The target was a carrier domain-containing protein from Gammaproteobacteria.

Target sequence: MTILMKVSEIIRDVLDEELDITMGTSASDAEDWDSLANIQIIDAIEKEFDINLSIKDIDVLNKAGNVGATIDLIRYRMTS

Starting nanobody, numbered sequentially along the chain: QVQLVESGGGLVQAGGSLRLSCAASGFTSPNYDVAWYRQAPGKEREWVAAINVESGKTKYADSVKGRFTISRDNAKNTVYLQMNSLKPEDTAVYYCYVLSDGKYWGQGTQVTVSA

In silico complex, binder last:
Amino acid sequence: MTILMKVSEIIRDVLDEELDITMGTSASDAEDWDSLANIQIIDAIEKEFDINLSIKDIDVLNKAGNVGATIDLIRYRMTS
Amino acid sequence: QVQLVESGGGLVQAGGSLRLSCAASGFTSPNYDVAWYRQAPGKEREWVAAINVESGKTKYADSVKGRFTISRDNAKNTVYLQMNSLKPEDTAVYYCYVLSDGKYWGQGTQVTVSA
């Protein structure tokens, strides 16, 4: 299963929505992707990929991030 | 400086209740989320519940829905986790957590539920 598929499942499960997730998808594309959901999504990503996202990582994702940027960061932290 | 202090843990029999408190200080914004996590020995941390202190919006893990209630008292800058119908599998160290300009964790409070 690809990283995109795993991240997409996490987002759909947390939001309980049938959202079409692509590399360009961001929090602004979903009404229920609020701050509470974001905590849960970050936690699920860290657990799924056995990584720890720093506050700098999270800040980058929050400011200009999309699913593609999230995947790149996951890959980076998996090999660091 | 941001500080989170948990309290209210203890030993309780299955079916019993406990109320945890998370006292928060040092935040510059009145709008933040507080989450409760728990971690049993040898297991990964588990997200339990969260509340936005300004709106009062809540979210719960499926494993605790109907048994646990998260609430706030903004005059005291304190978030509570009311835990009812406790089970041995609820045994864990409970941490409060805030994700804002940093990742802020409390020191944890032990909850032990005996059969």
């Amino acid at each position: 299963m690809t990283i995109l598929m795993k991240v997409s499942e996490i987002i759909r499960d947390v939001l309980d929505e049938e959202l079409d997730i692509t590399m360009g998808t961001s929090a602004s594309d979903a009404e229920d992707w609020d701050s509470l959901a974001n905590i849960q999504i970050i936690d699920a990503i860290e657990k799924e990929f056995d990584i720890n996202l720093s506050i700098k990582d999270i800040d980058v994702l929050n400011k200009a991030g999309n699913v593609g940027a999230t995947i790149d960061l996951i890959r980076y932290r998996m090999t660091s | 400086q941001v500080q989170l202090v948990e309290s209210g843990g203890g030993l309780v029999q299955a079916g019993g209740s406990l109320r945890l408190s998370c006292a928060a200080s040092g935040f510059t914004s009145p709008n933040y989320d507080v989450a409760w996590y728990r971690q049993a020995p040898g297991k990964e941390r588990e997200w339990v519940a969260a509340i936005n202190v300004e709106s009062g919006k809540t979210k719960y893990a499926d494993s605790v829905k109907g048994r646990f209630t998260i609430s706030r008292d903004n005059a005291k800058n304190t978030v509570y986790l009311q835990m009812n119908s406790l089970k041995p599998e609820d045994t864990a160290v409970y941490y409060c957590y805030v994700l804002s300009d940093g990742k802020y964790w409390g020191q944890g409070t032990q909850v032990t539920v005996s059969a």

All structures and all changes in binding described here came from computation, and none was measured.

## Candidate 1: Y97R

The CDR3 swap Y97R made predicted binding much weaker than that of the starting nanobody, which remained the working design. Y97 had only grazed the target's I39, so the loss of that contact hardly explained the result. The arginine variant could not be placed reliably on the target.

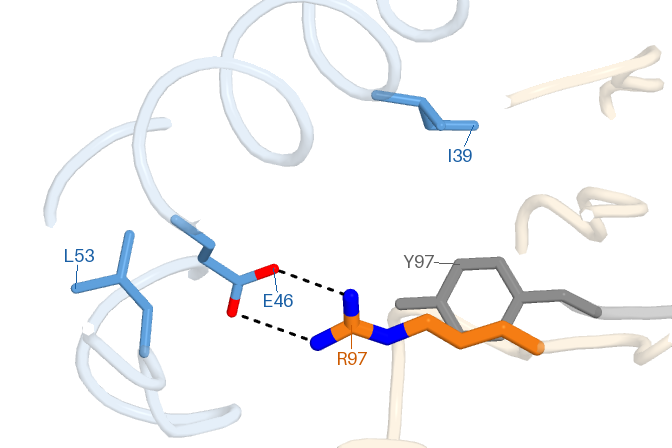
Y97R is shown near target I39, E46 and L53, with the old side chain gray, the new one orange and target residues blue. In every panel, a dashed line is a polar contact in that particular model; the discussion ignores those that don't recur across predictions.

## Candidate 2: Y32R, D33I and K103R

With Y32R and D33I in CDR1 and K103R in CDR3, the nanobody was far less likely to bind, by the model, and its position became uncertain. Y32 had made no lasting contact, but D33 had hydrogen-bonded to target S35, which an isoleucine side chain cannot do. K103 had formed a salt bridge with target E46 and hydrogen bonds to target N52 and the L53 backbone. Arginine keeps the charge but alters the geometry, so either site could have suffered.

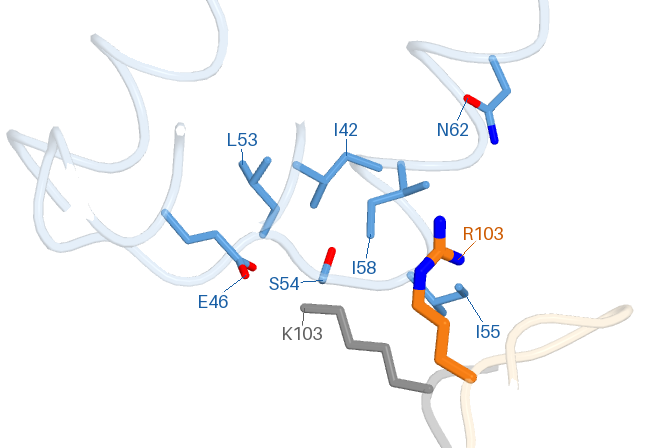
K103R is laid onto the earlier pose near target E46, L53, I55 and I58.

## Candidate 3: K57L, K59H and L99F

Combining K57L and K59H in CDR2 with L99F in CDR3 gave a much poorer predicted binder, with no dependable binding mode. K57 had paired with target D34, K59 had hydrogen-bonded to Q40 and the V14 backbone, and L99 had rested against I58. Shortening both lysines and removing their charge may have broken that polar network, although the bulkier phenylalanine could also have been responsible.

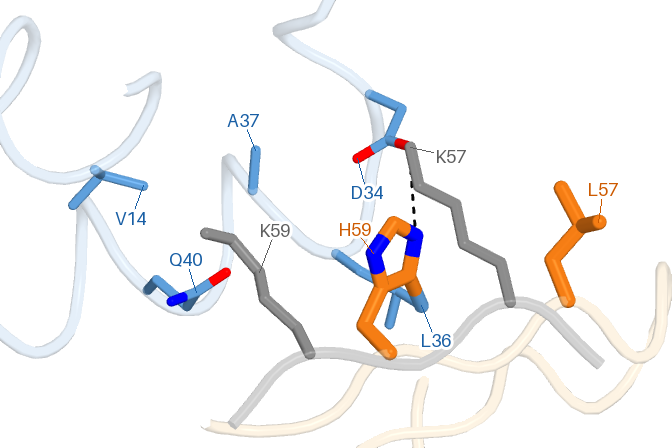
K59H and K57L are shown with target V14, D34, L36 and Q40.

## Candidate 4: I51V

I51V, in CDR2, left predicted binding essentially unchanged and was not retained. Both side chains merely brushed target L36, so trimming a methyl group apparently mattered little.

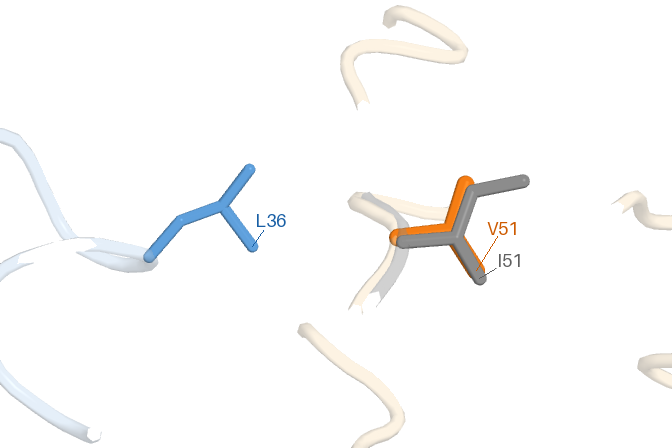
I51V is shown beside target L36.

## Candidate 5: N52V and G102M

The pair N52V in CDR2 and G102M in CDR3 was predicted to bind far more weakly. The nanobody's N52 had lain at the edge of target S35 and L36, and G102 at the edge of I55. These slight contacts did not explain why the model could no longer settle on a complex, though replacing a flexible glycine might have strained CDR3.

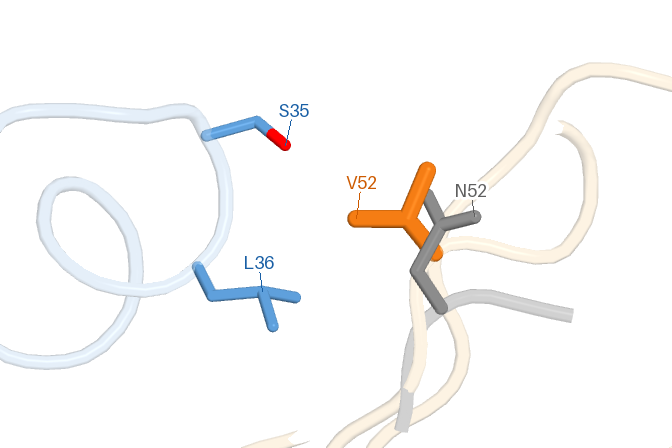
N52V is shown beside target S35 and L36.

## Candidate 6: D33W, A50G and L99W

Predicted binding was much weaker after D33W, A50G and L99W, one swap in each CDR, and no convincing arrangement emerged. D33 had sat against target S35, L36 and I39, and L99 against I58, whereas A50 had scarcely reached L36. The large indole rings may have crowded these helical surfaces, but no swap was isolated.

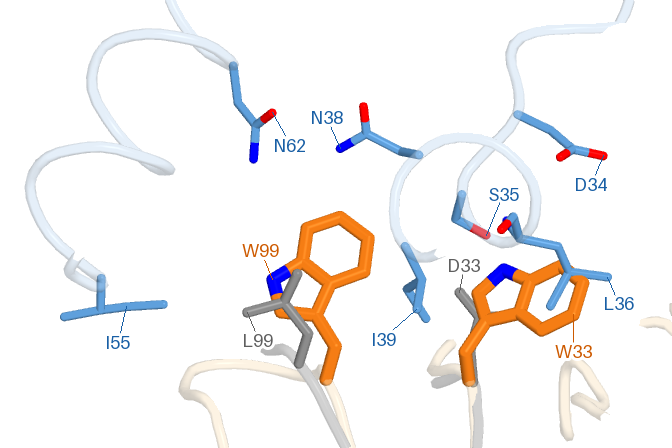
D33W and L99W are laid onto the earlier pose near target S35, L36, I39 and I55.

## Candidate 7: A50G, L99I and D101E

A50G in CDR2, with L99I and D101E in CDR3, yielded a better predicted binder, which became the working design. Where leucine had met only target I58, I99 nestled against I39, I42 and I58. Positions 50 and 101 stayed peripheral, near target L36 and I55 respectively. The nanobody's R45, Y97 and K103 gained contact with target K47, I39 and I58, in that order, while K59 drew away from L36 and A37. A better fit of the β-branched isoleucine to this hydrophobic patch was a plausible cause, though the swaps shared the credit.

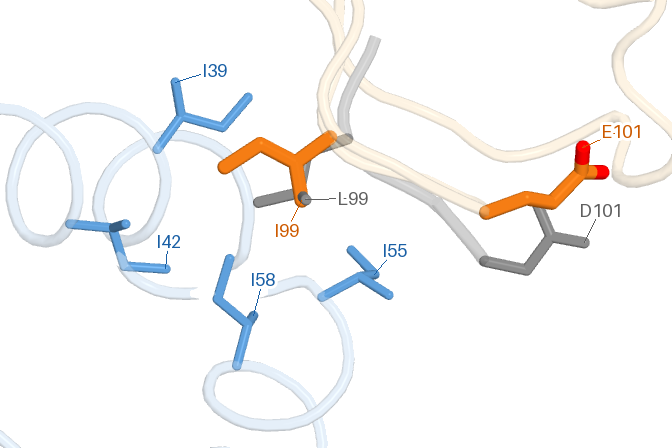
L99I and D101E are shown with target I39, I42, I55 and I58.

## Candidate 8: N52Q

The CDR2 swap N52Q was about as likely to bind, by the model, as the working design, and was set aside. The longer amide hydrogen-bonded to target S35 and lay against L36, both of which asparagine had only skimmed. However, D33 lost its packing against target S35 and I39, and K57 against L36, so gains and losses may have cancelled.

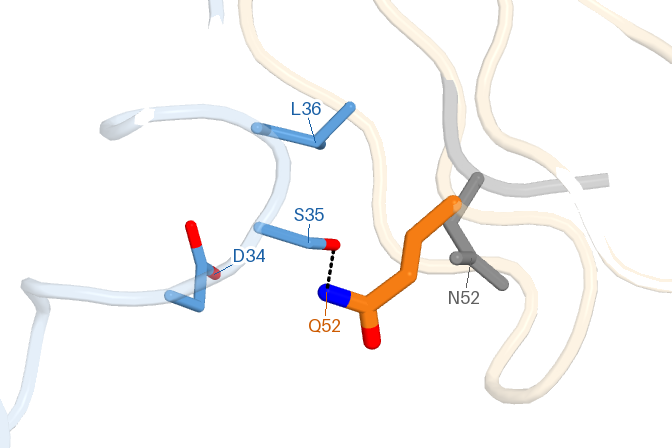
N52Q is shown with target D34, S35 and L36.

## Candidate 9: G50K, K59L and E101D

G50K and K59L in CDR2, together with the CDR3 reversion E101D, sharply weakened predicted binding and left the complex ill defined. Leucine could not supply the hydrogen bonds from K59 to target Q40 and the V14 backbone, and a lysine at 50 may have lacked room beside target L36. Position 101, on the fringe of target I55, had already held aspartate in the starting nanobody.

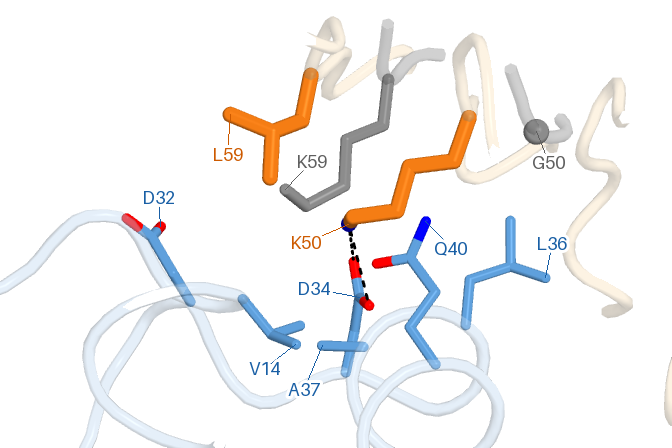
G50K and K59L are shown with target V14, L36, A37 and Q40.

## Candidate 10: G50D, K59D and S100T

A candidate carrying G50D and K59D in CDR2 and S100T in CDR3 was a far poorer predicted binder, and its placement was unresolved. Aspartate at 59 could not donate lysine's hydrogen bonds to target V14 and Q40, and both new carboxylates might have been unwelcome on this acidic target. G50 and S100 had made only glancing contact with target L36 and I55.

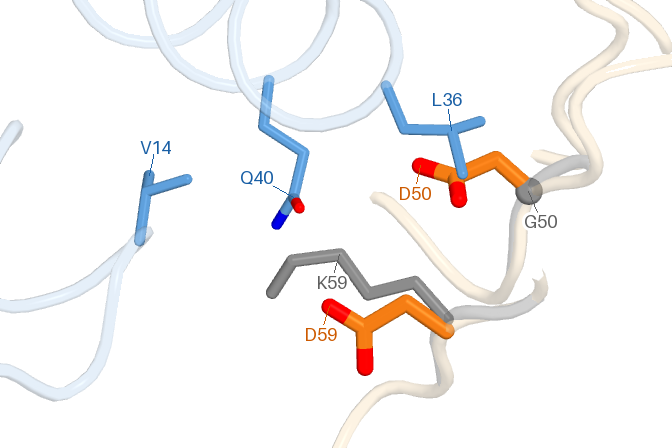
K59D and G50D are laid onto the earlier pose near target V14, L36 and Q40.

## Candidate 11: S100A

S100A, in CDR3, made no appreciable difference to predicted binding and was not kept. Alanine, like serine, hardly met target I55, suggesting that the hydroxyl was dispensable. The framework's R45 lost its packing against target K47 without evident cost.

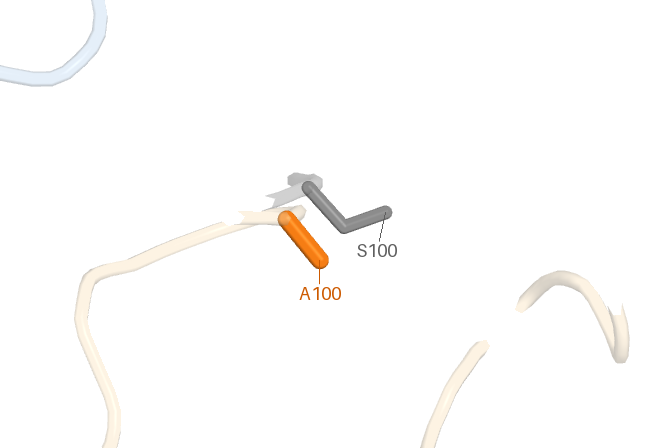
S100A is shown with no target residue close enough to be drawn.

## Candidate 12: N52I and E101M

N52I in CDR2 with E101M in CDR3 was predicted to bind more weakly than the working design. I52 leaned on target D34 and L36, while M101 stayed marginal to I55. As with N52Q, D33 and K57 lost packing against the target, but isoleucine offered no hydrogen bond in return. That might have explained the difference, although the methionine could not be excluded.

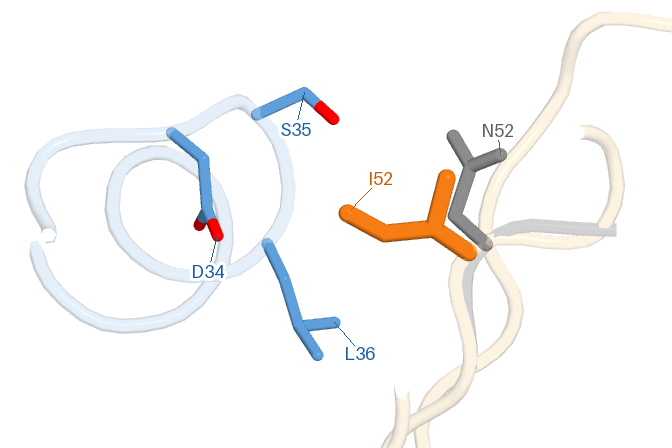
N52I is shown with target D34, S35 and L36.

## Candidate 13: D33G

The single CDR1 swap D33G made the nanobody less likely to bind, by the model. Glycine still hydrogen-bonded to target S35 through its backbone, but gave up aspartate's packing against S35, L36 and I39. K57 also lost its salt bridge to target D34. New contacts, including A35 against target I39 and a hydrogen bond from N52 to target D34, evidently did not compensate, which suggested that the aspartate helped seat CDR1 on the helix.

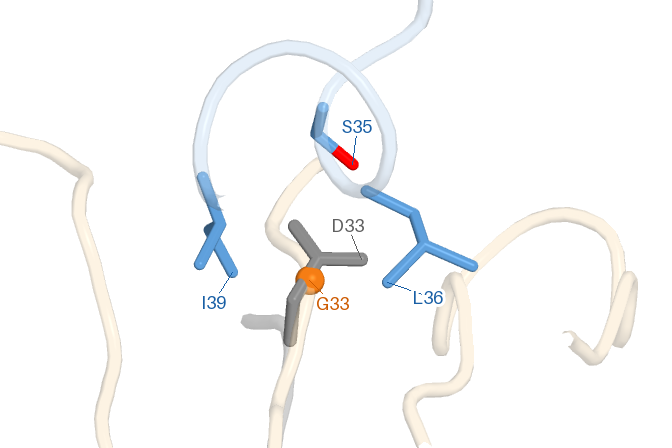
D33G is shown with target S35, L36 and I39.

## Candidate 14: A35L and Y97R

Predicted binding was stronger with A35L in CDR1 and Y97R in CDR3, and both were carried into the working design. Leucine covered target L36 and I39, where alanine had only approached I39. R97 traded tyrosine's contact with I39 for salt bridges to the helical D43 and E46. In the framework, R45 lost its bridge to target D43, and E44 gained one to K47.

Y97R alone had fared very poorly in the starting nanobody, so its effect appeared to depend on context. L35 may have taken over the covering of target I39, freeing position 97 to serve the acidic patch, but the swaps inherited from candidate 7 could also have mattered.

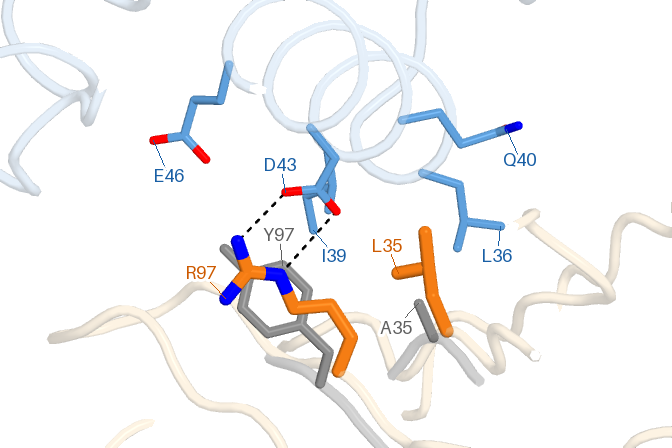
A35L and Y97R are shown with target L36, I39, D43 and E46.

## Candidate 15: I99K

I99K, in CDR3, produced a much poorer predicted binder that the model could not position with confidence. I99 had lain against target I39 and I58, and a charged amine was probably costly to bury between these nonpolar side chains.

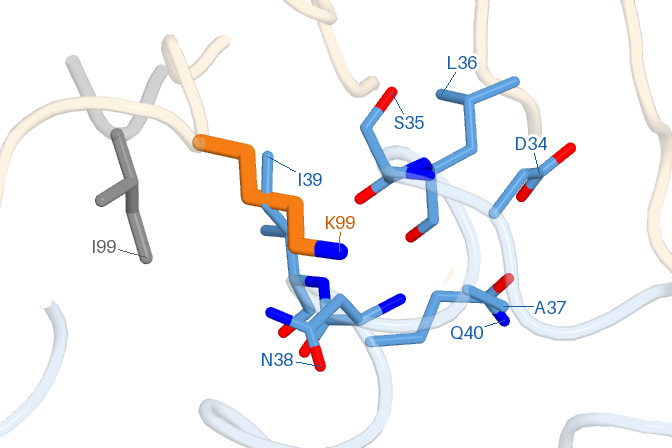
I99K is laid onto the earlier pose near target S35, L36, I39 and Q40.

## Candidate 16: R97T and I99V

With the CDR3 swaps R97T and I99V, the nanobody was predicted to bind far more weakly. Short, neutral T97 made no stable contact in place of the salt bridges to target D43 and E46, and V99 left I39 and I58 for target D59. The whole nanobody shifted, bringing framework Y37 against target I55 and pulling L35 off L36. Shrinking both side chains may have removed the anchors that held it in register.

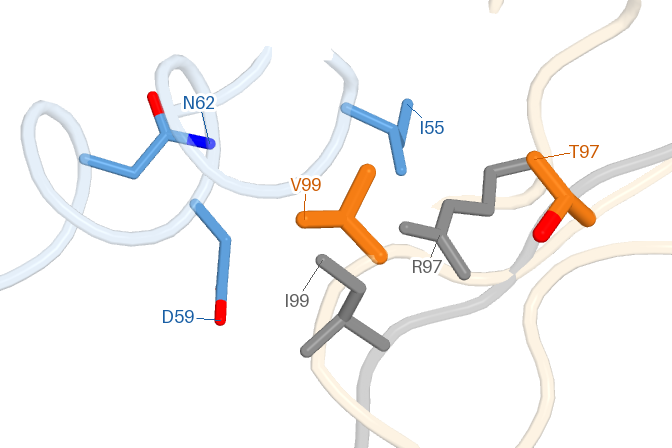
I99V and R97T are shown with target I55, D59 and N62, the old binder being laid onto the new pose.

## Candidate 17: L35E, K59R and S100N

The model found binding much less likely after L35E, K59R and S100N, spread across the three CDRs, and gave no trustworthy complex. Glutamate put a charge where leucine had covered target L36 and I39, and arginine may not have reproduced lysine's bonds to V14 and Q40. S100 had been peripheral to target I55. The separate effects remained unknown.

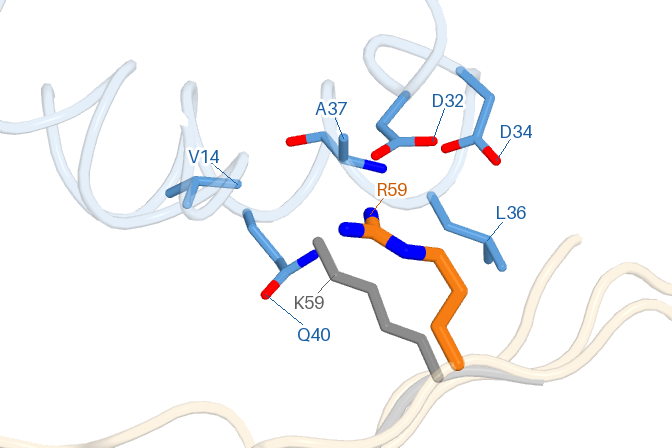
K59R is shown with target V14, D34, L36 and Q40.

## Candidate 18: I51N

The CDR2 swap I51N was predicted to bind more tightly and entered the working design. Asparagine touched target L36 as lightly as isoleucine had, so direct contact did not account for the gain. Its neighbor N52, however, now hydrogen-bonded to target D34 and lay against L36, while D33 bonded to the L36 backbone. D33 lost packing against target S35 and I39, and K57 its bridge to D34. Since valine had changed little here, the polar amide may have acted indirectly, by resettling CDR2.

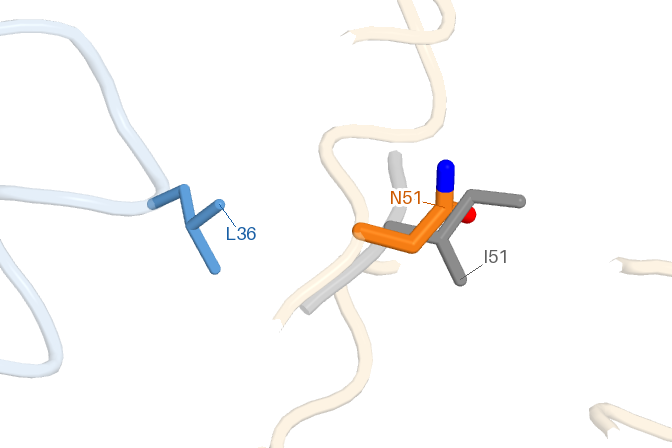
I51N is shown beside target L36.

## What the predictions favored

Candidate 18 was the best design overall, carrying A35L, A50G, I51N, Y97R, L99I and D101E. Its predicted binding was much stronger than that of the starting nanobody, and its interface was modelled with confidence.

Final sequence: QVQLVESGGGLVQAGGSLRLSCAASGFTSPNYDVLWYRQAPGKEREWVAGNNVESGKTKYADSVKGRFTISRDNAKNTVYLQMNSLKPEDTAVYYCRVISEGKYWGQGTQVTVSA

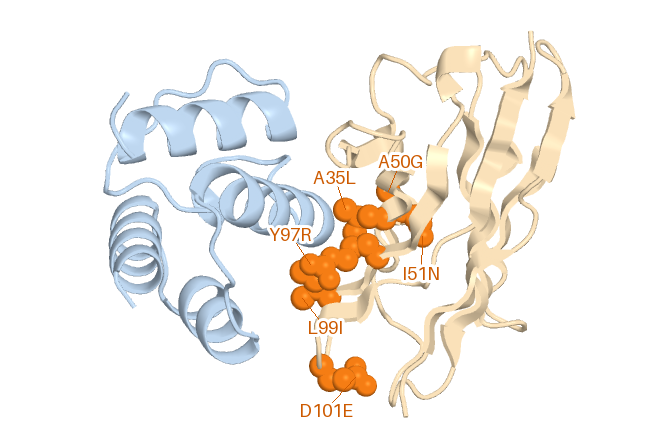
The final complex is shown with the target pale blue, the binder pale orange and the side chains that differ from the start as orange spheres.

The predictions favored aliphatic side chains over the target's hydrophobic helical surface, with leucine at binder position 35 against L36 and I39, and isoleucine at 99 against I39 and I58. Beside these, they favored complementary charges: R97 for target D43, K103 for E46, K57 for D32 and framework E44 for K47, with R97 favored only alongside other swaps. Hydrogen bonds completed the interface, from binder D33 to target S35 and L36, N52 to D34, Y37 to D43, and K59 to V14 and Q40, while framework W47 lay against Q40. Asparagine at 51 seemed to help indirectly.

Lysine at 99 and glycine at 33 were each disfavored alone. Other warnings came only from combined swaps and were less certain: aromatic rings or valine at 99, hydrophobic residues at 33 or 52, charge at 35 or 50, and any tested replacement of K59.